Fitting a nanobody to an ACB domain

The site on this ACB domain-containing protein from Spiruromorpha poses a mixed chemical problem. Its largely helical surface sets acids and bases beside aromatic rings, so a binder must cover nonpolar patches without stranding charges away from water or a partner. All structures and binding outcomes here come from computation, not measurement.

Target sequence: MNFDIAAEEMRRLDGEPNENEKLQLYGLYKQAIHGDIPSIEDYPKPSDNNQWNLRKYNAWIRNKGKDRQQCEEEYVQIAEEMIKKYGRKIIRCKWNSEVWTVDY

Starting nanobody: QVQLVESGGGLVQAGGSLRLSCAASGRIFGHFEMGWFRQAPGKEREIVGAIRLYSGNTYYADSVRGRVTISRDYAQNTVYLQMNSLKPEDTAVYYCAAPGPFGSLLDSGLDDIEYWGQGTQVTVSS

Structure prediction before any mutation:
């Protein structure tokens, strides 16, 4: 399973990962795609009133310095664990086709 | 690190047509879903439609169904919104969007959508 497929599979889980699992995947995802988090001038820190976005911001910071290949490999490993733990969802599609678990 | 850039907005007469473009840069093109939202003055941002980039499957909001088409160009990393039979009610800033790792554009609240363009103004005169 490559990183792009793993990211799509995380959108199709039959259960909802807990906050720590979500943040771990989020930080790796952002680091893999963008590299290090930009400076505060270019990417302002969310306010303390917005706790979820602040946790996402900090999750990206925790992965600072990791290269793309490392992040992708770690993401895929966690994604495989998420699929085993939560299973894949069959979705009645809002799109103009039916079931989309194989629609990539 | 520019991610999504919209273009093609402008002033058009009612009944006219416009094509909006969204150029994706960097790794963001590895996303399998992109879409269009709009925000009229004094209103909340609302979905216009979305496309699954690999399959070509599309969604359109009821307010625009039959009048818009979303398409893709993999060679240019670009998604298009073709709008026909434009009405004054279509006047808004139009935004390109892509989801984060945990949701579809169709199922996410606005605060959960990870990537937004800067927006392009569409004005439909009567």
């Amino acid at each position: 399973m490559n990183f792009d497929i793993a990211a799509e599979e995380m959108r199709r889980l039959d259960g909802e990962p807990n906050e720590n699992e979500k943040l771990q995947l989020y930080g790796l995802y952002k680091q893999a795609i963008h590299g290090d988090i930009p400076s505060i001038e270019d990417y302002p820190k969310p306010s303390d009133n917005n706790q979820w976005n602040l946790r996402k911001y900090n999750a990206w910071i925790r992965n600072k310095g990791k290269d793309r290949q490392q992040c992708e490999e770690e993401y895929v490993q966690i994604a495989e664990e998420m699929i085993k733990k939560y299973g894949r969802k069959i979705i009645r599609c809002k799109w103009n086709s039916e079931v989309w678990t194989v629609d990539y | 690190q520019v991610q999504l850039v919209e273009s093609g907005g402008g002033l058009v007469q009612a009944g006219g047509s416009l094509r909006l473009s969204c150029a994706a840069s960097g790794r963001i093109f590895g996303h399998f879903e992109m879409g269009w939202f709009r925000q009229a003055p004094g209103k909340e941002r609302e979905i216009v439609g979305a496309i699954r980039l690999y399959s070509g499957n599309t969604y359109y909001a009821d307010s625009v169904r039959g009048r818009v088409t979303i398409s893709r160009d993999y060679a240019q990393n670009t998604v298009y919104l073709q709008m026909n039979s434009l009405k004054p009610e279509d006047t808004a800033v139009y935004y390109c969007a892509a989801p984060g790792p945990f949701g579809s554009l169709l199922d996410s609240g606005l605060d959960d959508i990870e990537y937004w363009g800067q927006g392009t103004q569409v004005t439909v005169s009567s």

Numbering runs sequentially along each chain, without an antibody numbering scheme. Every design builds on the best design so far and combines mutations, so their individual effects remain uncertain.

In this binder, p.His31Ser, p.Ile51Trp and p.Asp112Ile are predicted to reduce binding sharply. His31 in CDR1 had hydrogen-bonded to and packed against target Tyr29, while the other two positions only grazed the target. Losing that ring may matter, but the variant has no reliable pose to inspect.

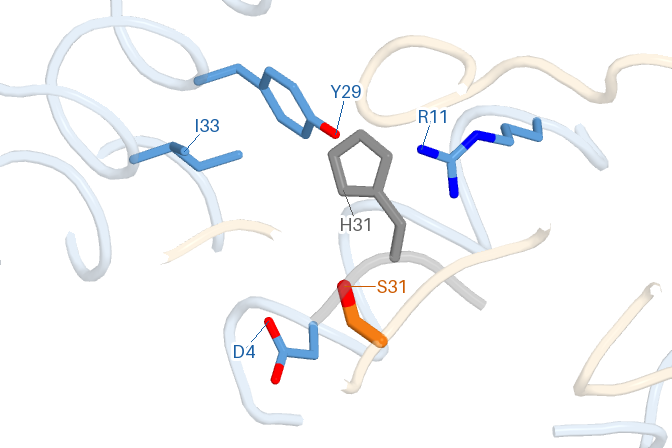
The p.His31Ser mutation, overlaid on the earlier pose near target Asp4, Arg11, Tyr29 and Ile33, with the old side chain gray, the new one orange and target residues blue. Dashes in these pictures mark polar contacts in a single prediction; the text follows the consensus of the predictions, so the two can differ.

Scoring p.Gly30Arg with p.Pro99Ile suggests better binding, and both are kept. Arg30 in CDR1 brushes target Glu8, and the backbone of Ile99 in CDR3 hydrogen-bonds to target Arg11, which proline hardly reached. The pose shifts, costing binder Arg27 several contacts but settling His31 against target Ala7 and Glu8. The benefit may lie in this reseating.

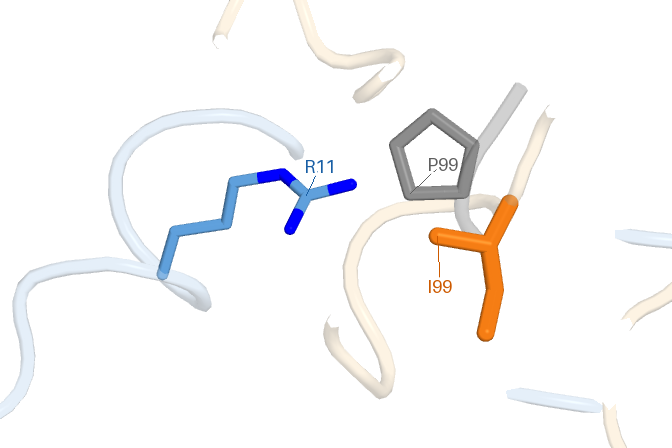
The p.Pro99Ile mutation beside target Arg11.

In the p.Gly109Pro and p.Asp112Glu variant, the modelled interaction is strengthened, and both carry forward. Neither CDR3 position makes firm contact before or after, but neighbouring Asp111 gains a hydrogen bond to target Asn50. Proline restricts the backbone and may help shape the loop.

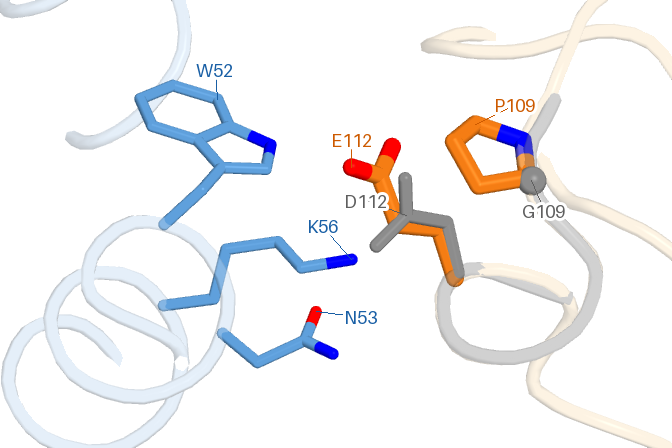
The p.Asp112Glu and p.Gly109Pro mutations with target Trp52, Asn53 and Lys56.

For p.Tyr54Trp with p.Tyr115His, the predicted result is a large loss relative to the best design so far. In CDR2, Trp54 keeps target Glu8 but trades Tyr104 for Asp4 and Ile5. In CDR3, Tyr115 had hydrogen-bonded to target Lys30 and His34, whereas histidine holds no steady contact, perhaps because it is shorter.

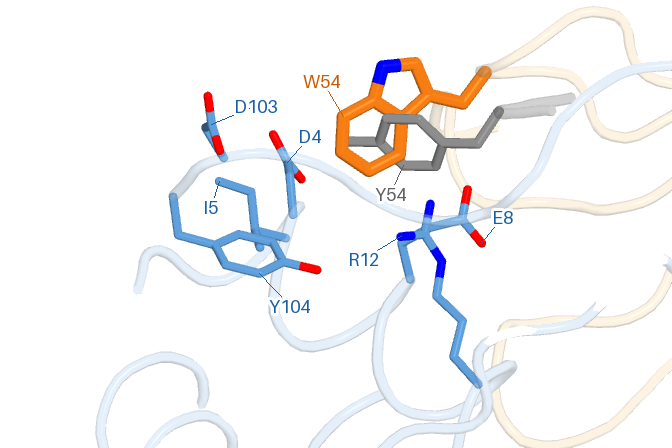
The p.Tyr54Trp mutation with target Asp4, Ile5, Glu8 and Tyr104.

The p.Gly100Leu and p.Pro101Leu variant is expected to be much less able to bind. Both CDR3 leucines pack on target Tyr29, and the backbone bond to target Arg11 passes from position 100 to 101. Binder Tyr115, however, stops packing on target His34. The added bulk may disturb a compact turn.

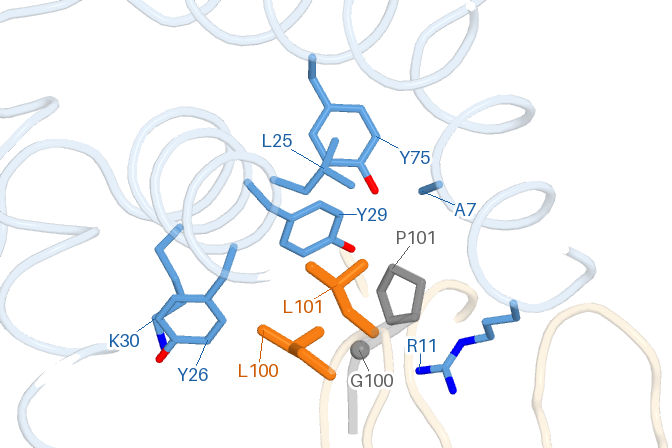
The p.Pro101Leu and p.Gly100Leu mutations with target Arg11, Tyr26 and Tyr29.

Computed binding after p.Ser55Arg and p.Asp111Phe is much weaker. Arg55 in CDR2 reaches target Trp100, but phenylalanine loses the hydrogen bonds that position 111 made to target Asn50 and Asn53. A nonpolar ring seems a poor partner for these amides. The pose also shifts, breaking binder Arg27's salt bridge to target Glu72.

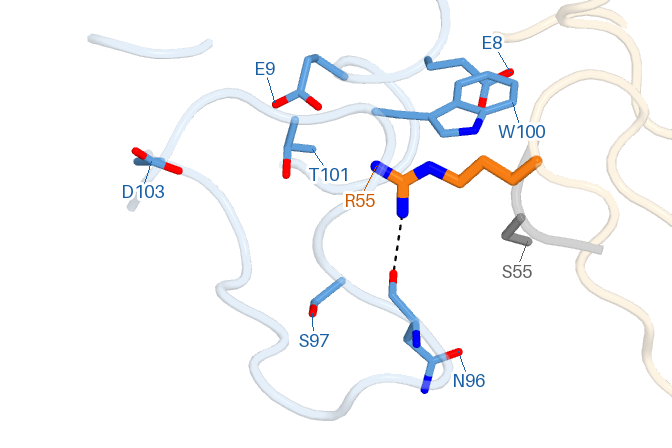
The p.Ser55Arg mutation near target Glu8, Trp100 and Asp103.

In this binder, p.Asp111Glu and p.Glu114Tyr greatly reduce predicted binding. Glu111 keeps the charge but loses both asparagine bonds, suggesting that length matters. Tyr114 in CDR3 packs on target Tyr26 and Tyr29, but gives up glutamate's hydrogen bond to Tyr26 and its salt bridges to target Lys30 and Lys56.

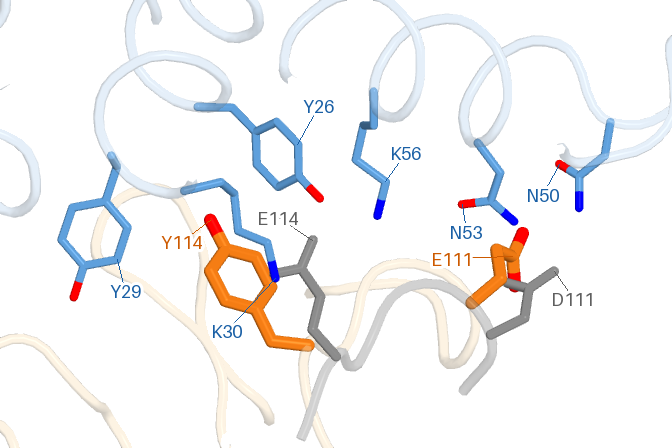
The p.Glu114Tyr and p.Asp111Glu mutations with target Tyr26, Lys30, Asn50 and Lys56.

Scoring p.Arg52Trp with p.Pro101Glu suggests far poorer binding. Arg52 in CDR2 had packed on target Arg11 despite their like charges, and Pro101 on target Ala7, Arg11 and Tyr29. No dependable pose emerges, though burying an acid in proline's place could be costly.

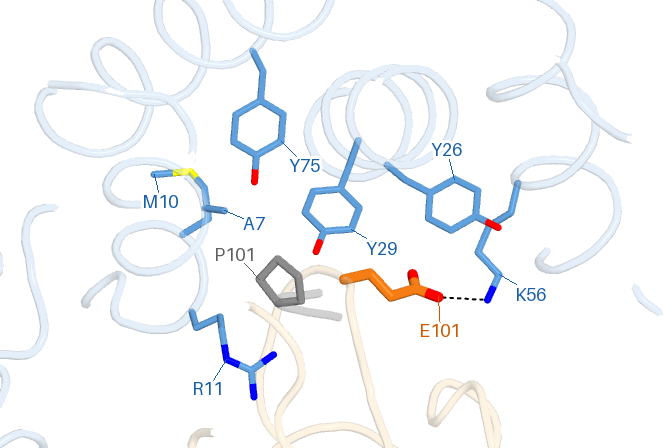
The p.Pro101Glu mutation with target Ala7, Arg11 and Tyr29.

In the p.Tyr54Leu and p.Gly100Glu variant, the modelled interaction is weakened. Leu54 packs on target Ile5 and Glu8 but loses Tyr104. Glu100 exchanges glycine's backbone bond to target Arg11 for a salt bridge to target Lys30 and a hydrogen bond to His34. The pose shifts and binder Arg27 loses target Arg68 and Glu72, so attractive new contacts may carry a price elsewhere.

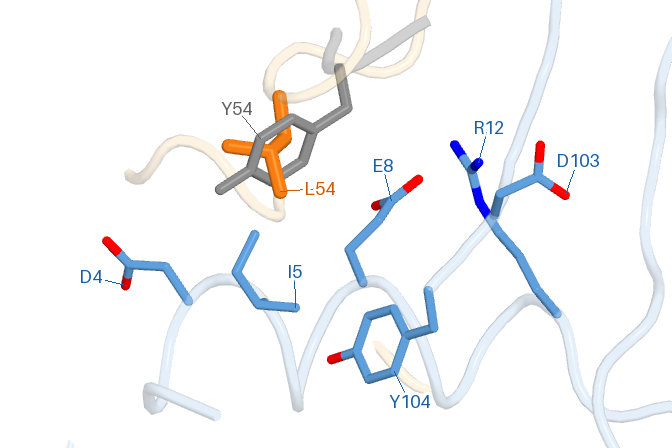
The p.Tyr54Leu mutation with target Ile5, Glu8 and Tyr104.

For p.Phe32Met with p.Glu33Tyr, the computed result is a large loss. In CDR1, Phe32 had packed on target Tyr29, and Glu33 lay at the fringe of target Arg11. Losing the ring or the charge could contribute, but the pose is too uncertain to say.

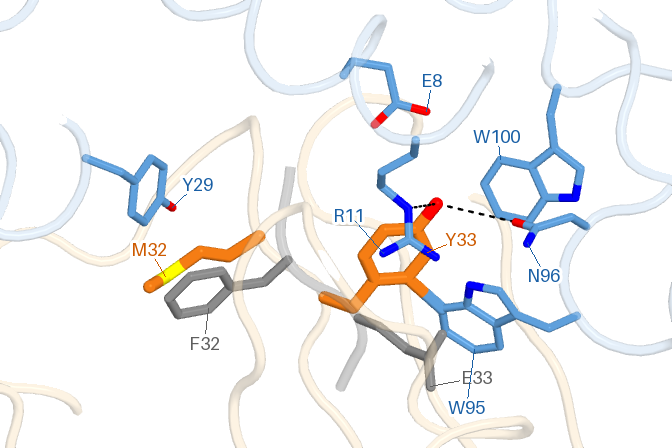
The p.Glu33Tyr and p.Phe32Met mutations with target Glu8, Arg11 and Tyr29.

The p.Phe32Leu and p.Glu114Asp variant is expected to be far less able to bind. Leu32 no longer packs on target Tyr29. Asp114 retains the salt bridge to target Lys56 but loses Lys30 and Tyr26. With the earlier tyrosine, this suggests that position 114 needs both glutamate's charge and its reach.

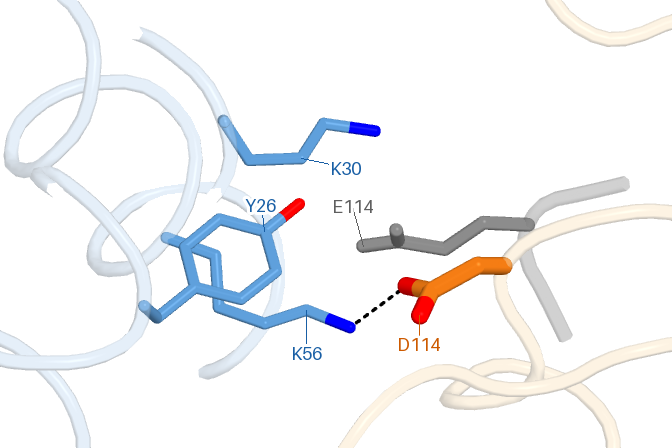
The p.Glu114Asp mutation with target Tyr26, Lys30 and Lys56.

Predicted binding after p.Arg27Asp, p.Ile28Trp and p.Tyr54Pro is much weaker. Reversing the charge at CDR1 position 27 removes salt bridges to target Asp4 and Glu72. Trp28 spreads beyond target Ile33 onto Phe3, Ala32 and Arg68, while Pro54 leaves target Glu8 and Tyr104 for Ile91. Binder His31 also loses target Tyr29. The extra packing apparently cannot compensate.

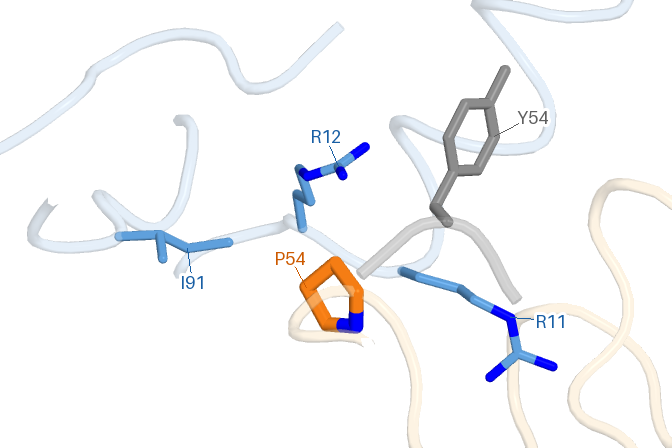
The p.Tyr54Pro mutation near target Arg11, Arg12 and Ile91, with the old binder overlaid on the new pose.

In this binder, p.Leu53Ser, p.Ile99Pro and p.Ser108Asp boost predicted binding, and all are kept. Ser53 in CDR2 just grazes target Arg11, and CDR3 position 108 remains without steady contact. Restoring Pro99 removes a backbone bond to Arg11, which is evidently dispensable. Elsewhere, binder Arg30 packs on target Glu8 and binder Glu33 pairs with Arg11, but the contacts offer no clear explanation.

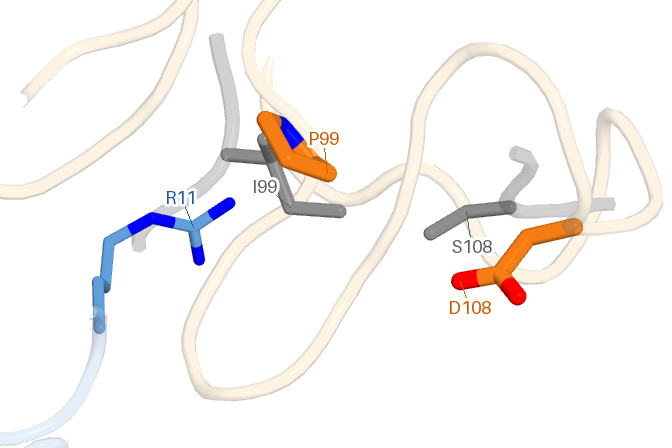
The p.Ile99Pro and p.Ser108Asp mutations, shown with target Arg11.

Scoring p.Ser53Asp with p.Glu112Gln suggests better binding, and both carry forward. Neutral Gln112 packs on target Trp52, which glutamate only brushed, perhaps because an amide sheds water more easily. Asp53 still only skims target Arg11. That arginine loses binder Glu33 but gains bonds to the backbones of binder Arg30 and Arg52, while binder Tyr54 now hydrogen-bonds to target Glu8.

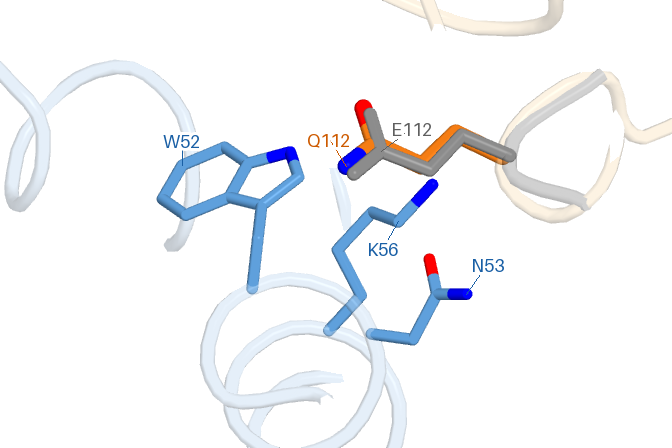
The p.Glu112Gln mutation with target Trp52, Asn53 and Lys56.

In the p.His31Met and p.Tyr115His variant, the modelled interaction is greatly weakened. His31 had hydrogen-bonded to target Asp4 and Tyr29, a role methionine fills poorly, and Tyr115 had bonded to and packed on target His34. Without a trustworthy pose, either loss could be responsible.

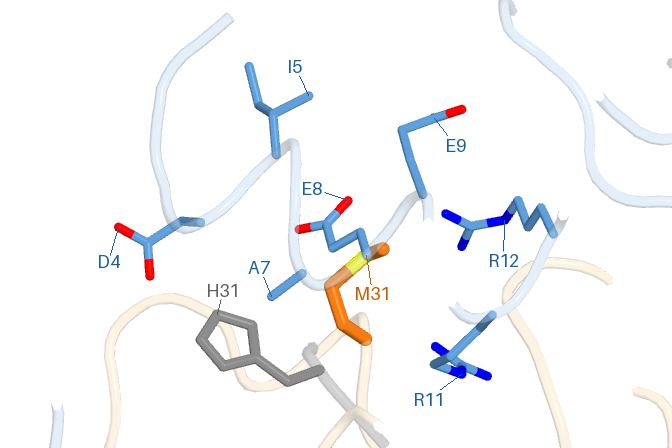
The p.His31Met mutation, overlaid on the earlier pose near target Asp4, Ala7 and Glu8.

For p.Tyr54Phe with p.Phe102Asn, the predicted result is a large loss. Phenylalanine lacks the hydroxyl that Tyr54 can offer target Glu8. Asparagine replaces a CDR3 ring that lay against target Met10, Pro17, Lys22 and Leu25, a largely nonpolar patch. Both are plausible causes, but no pose is reliable enough to check.

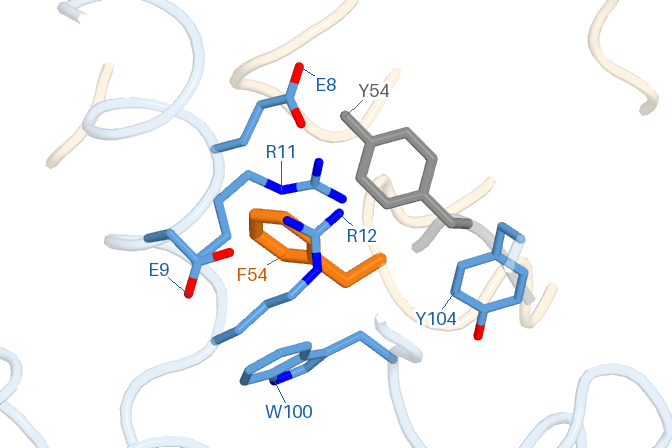
The p.Tyr54Phe mutation, overlaid on the earlier pose near target Glu8, Arg11 and Arg12.

The best design overall differs from the start by p.Gly30Arg, p.Leu53Asp, p.Ser108Asp, p.Gly109Pro and p.Asp112Gln. It is predicted to bind far better, with a confidently modelled interface.

Final nanobody: QVQLVESGGGLVQAGGSLRLSCAASGRIFRHFEMGWFRQAPGKEREIVGAIRDYSGNTYYADSVRGRVTISRDYAQNTVYLQMNSLKPEDTAVYYCAAPGPFGSLLDDPLDQIEYWGQGTQVTVSS

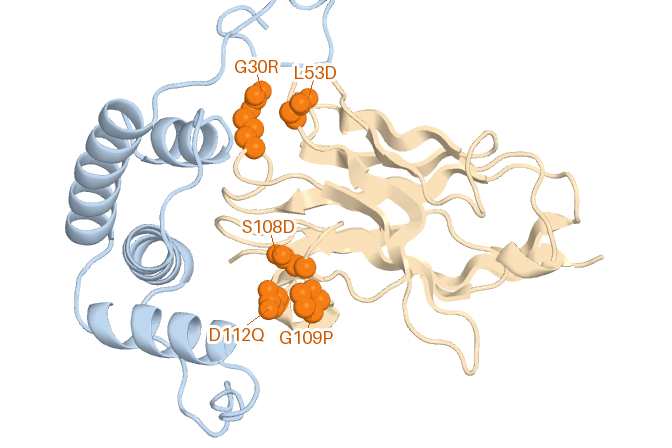
The final complex, with the target pale blue, the binder pale orange and side chains that differ from the start as orange spheres.

The predictions favor a binder that covers target Tyr29 with His31, Phe32 and compact Pro101, keeps Gly100 small, and lays Phe102 on the patch around target Met10 and Leu25. They favor matched polar partners around this core: Arg27 for target Asp4 and Glu72, Glu114 for target Tyr26, Lys30 and Lys56, and short Asp111 for target Asn50 and Asn53. Tyrosines at binder positions 54 and 115 suit target Glu8 and His34, Gln112 suits target Trp52, and binder backbone groups serve target Arg11.

With the caution that no mutation is tested alone, the predictions argue against enlarging the 100–101 turn, replacing the contacting rings, reversing the charge at 27, or changing the length of the acids at 111 and 114. The gains come from altering positions that had little or no contact, while leaving the main contact residues in place.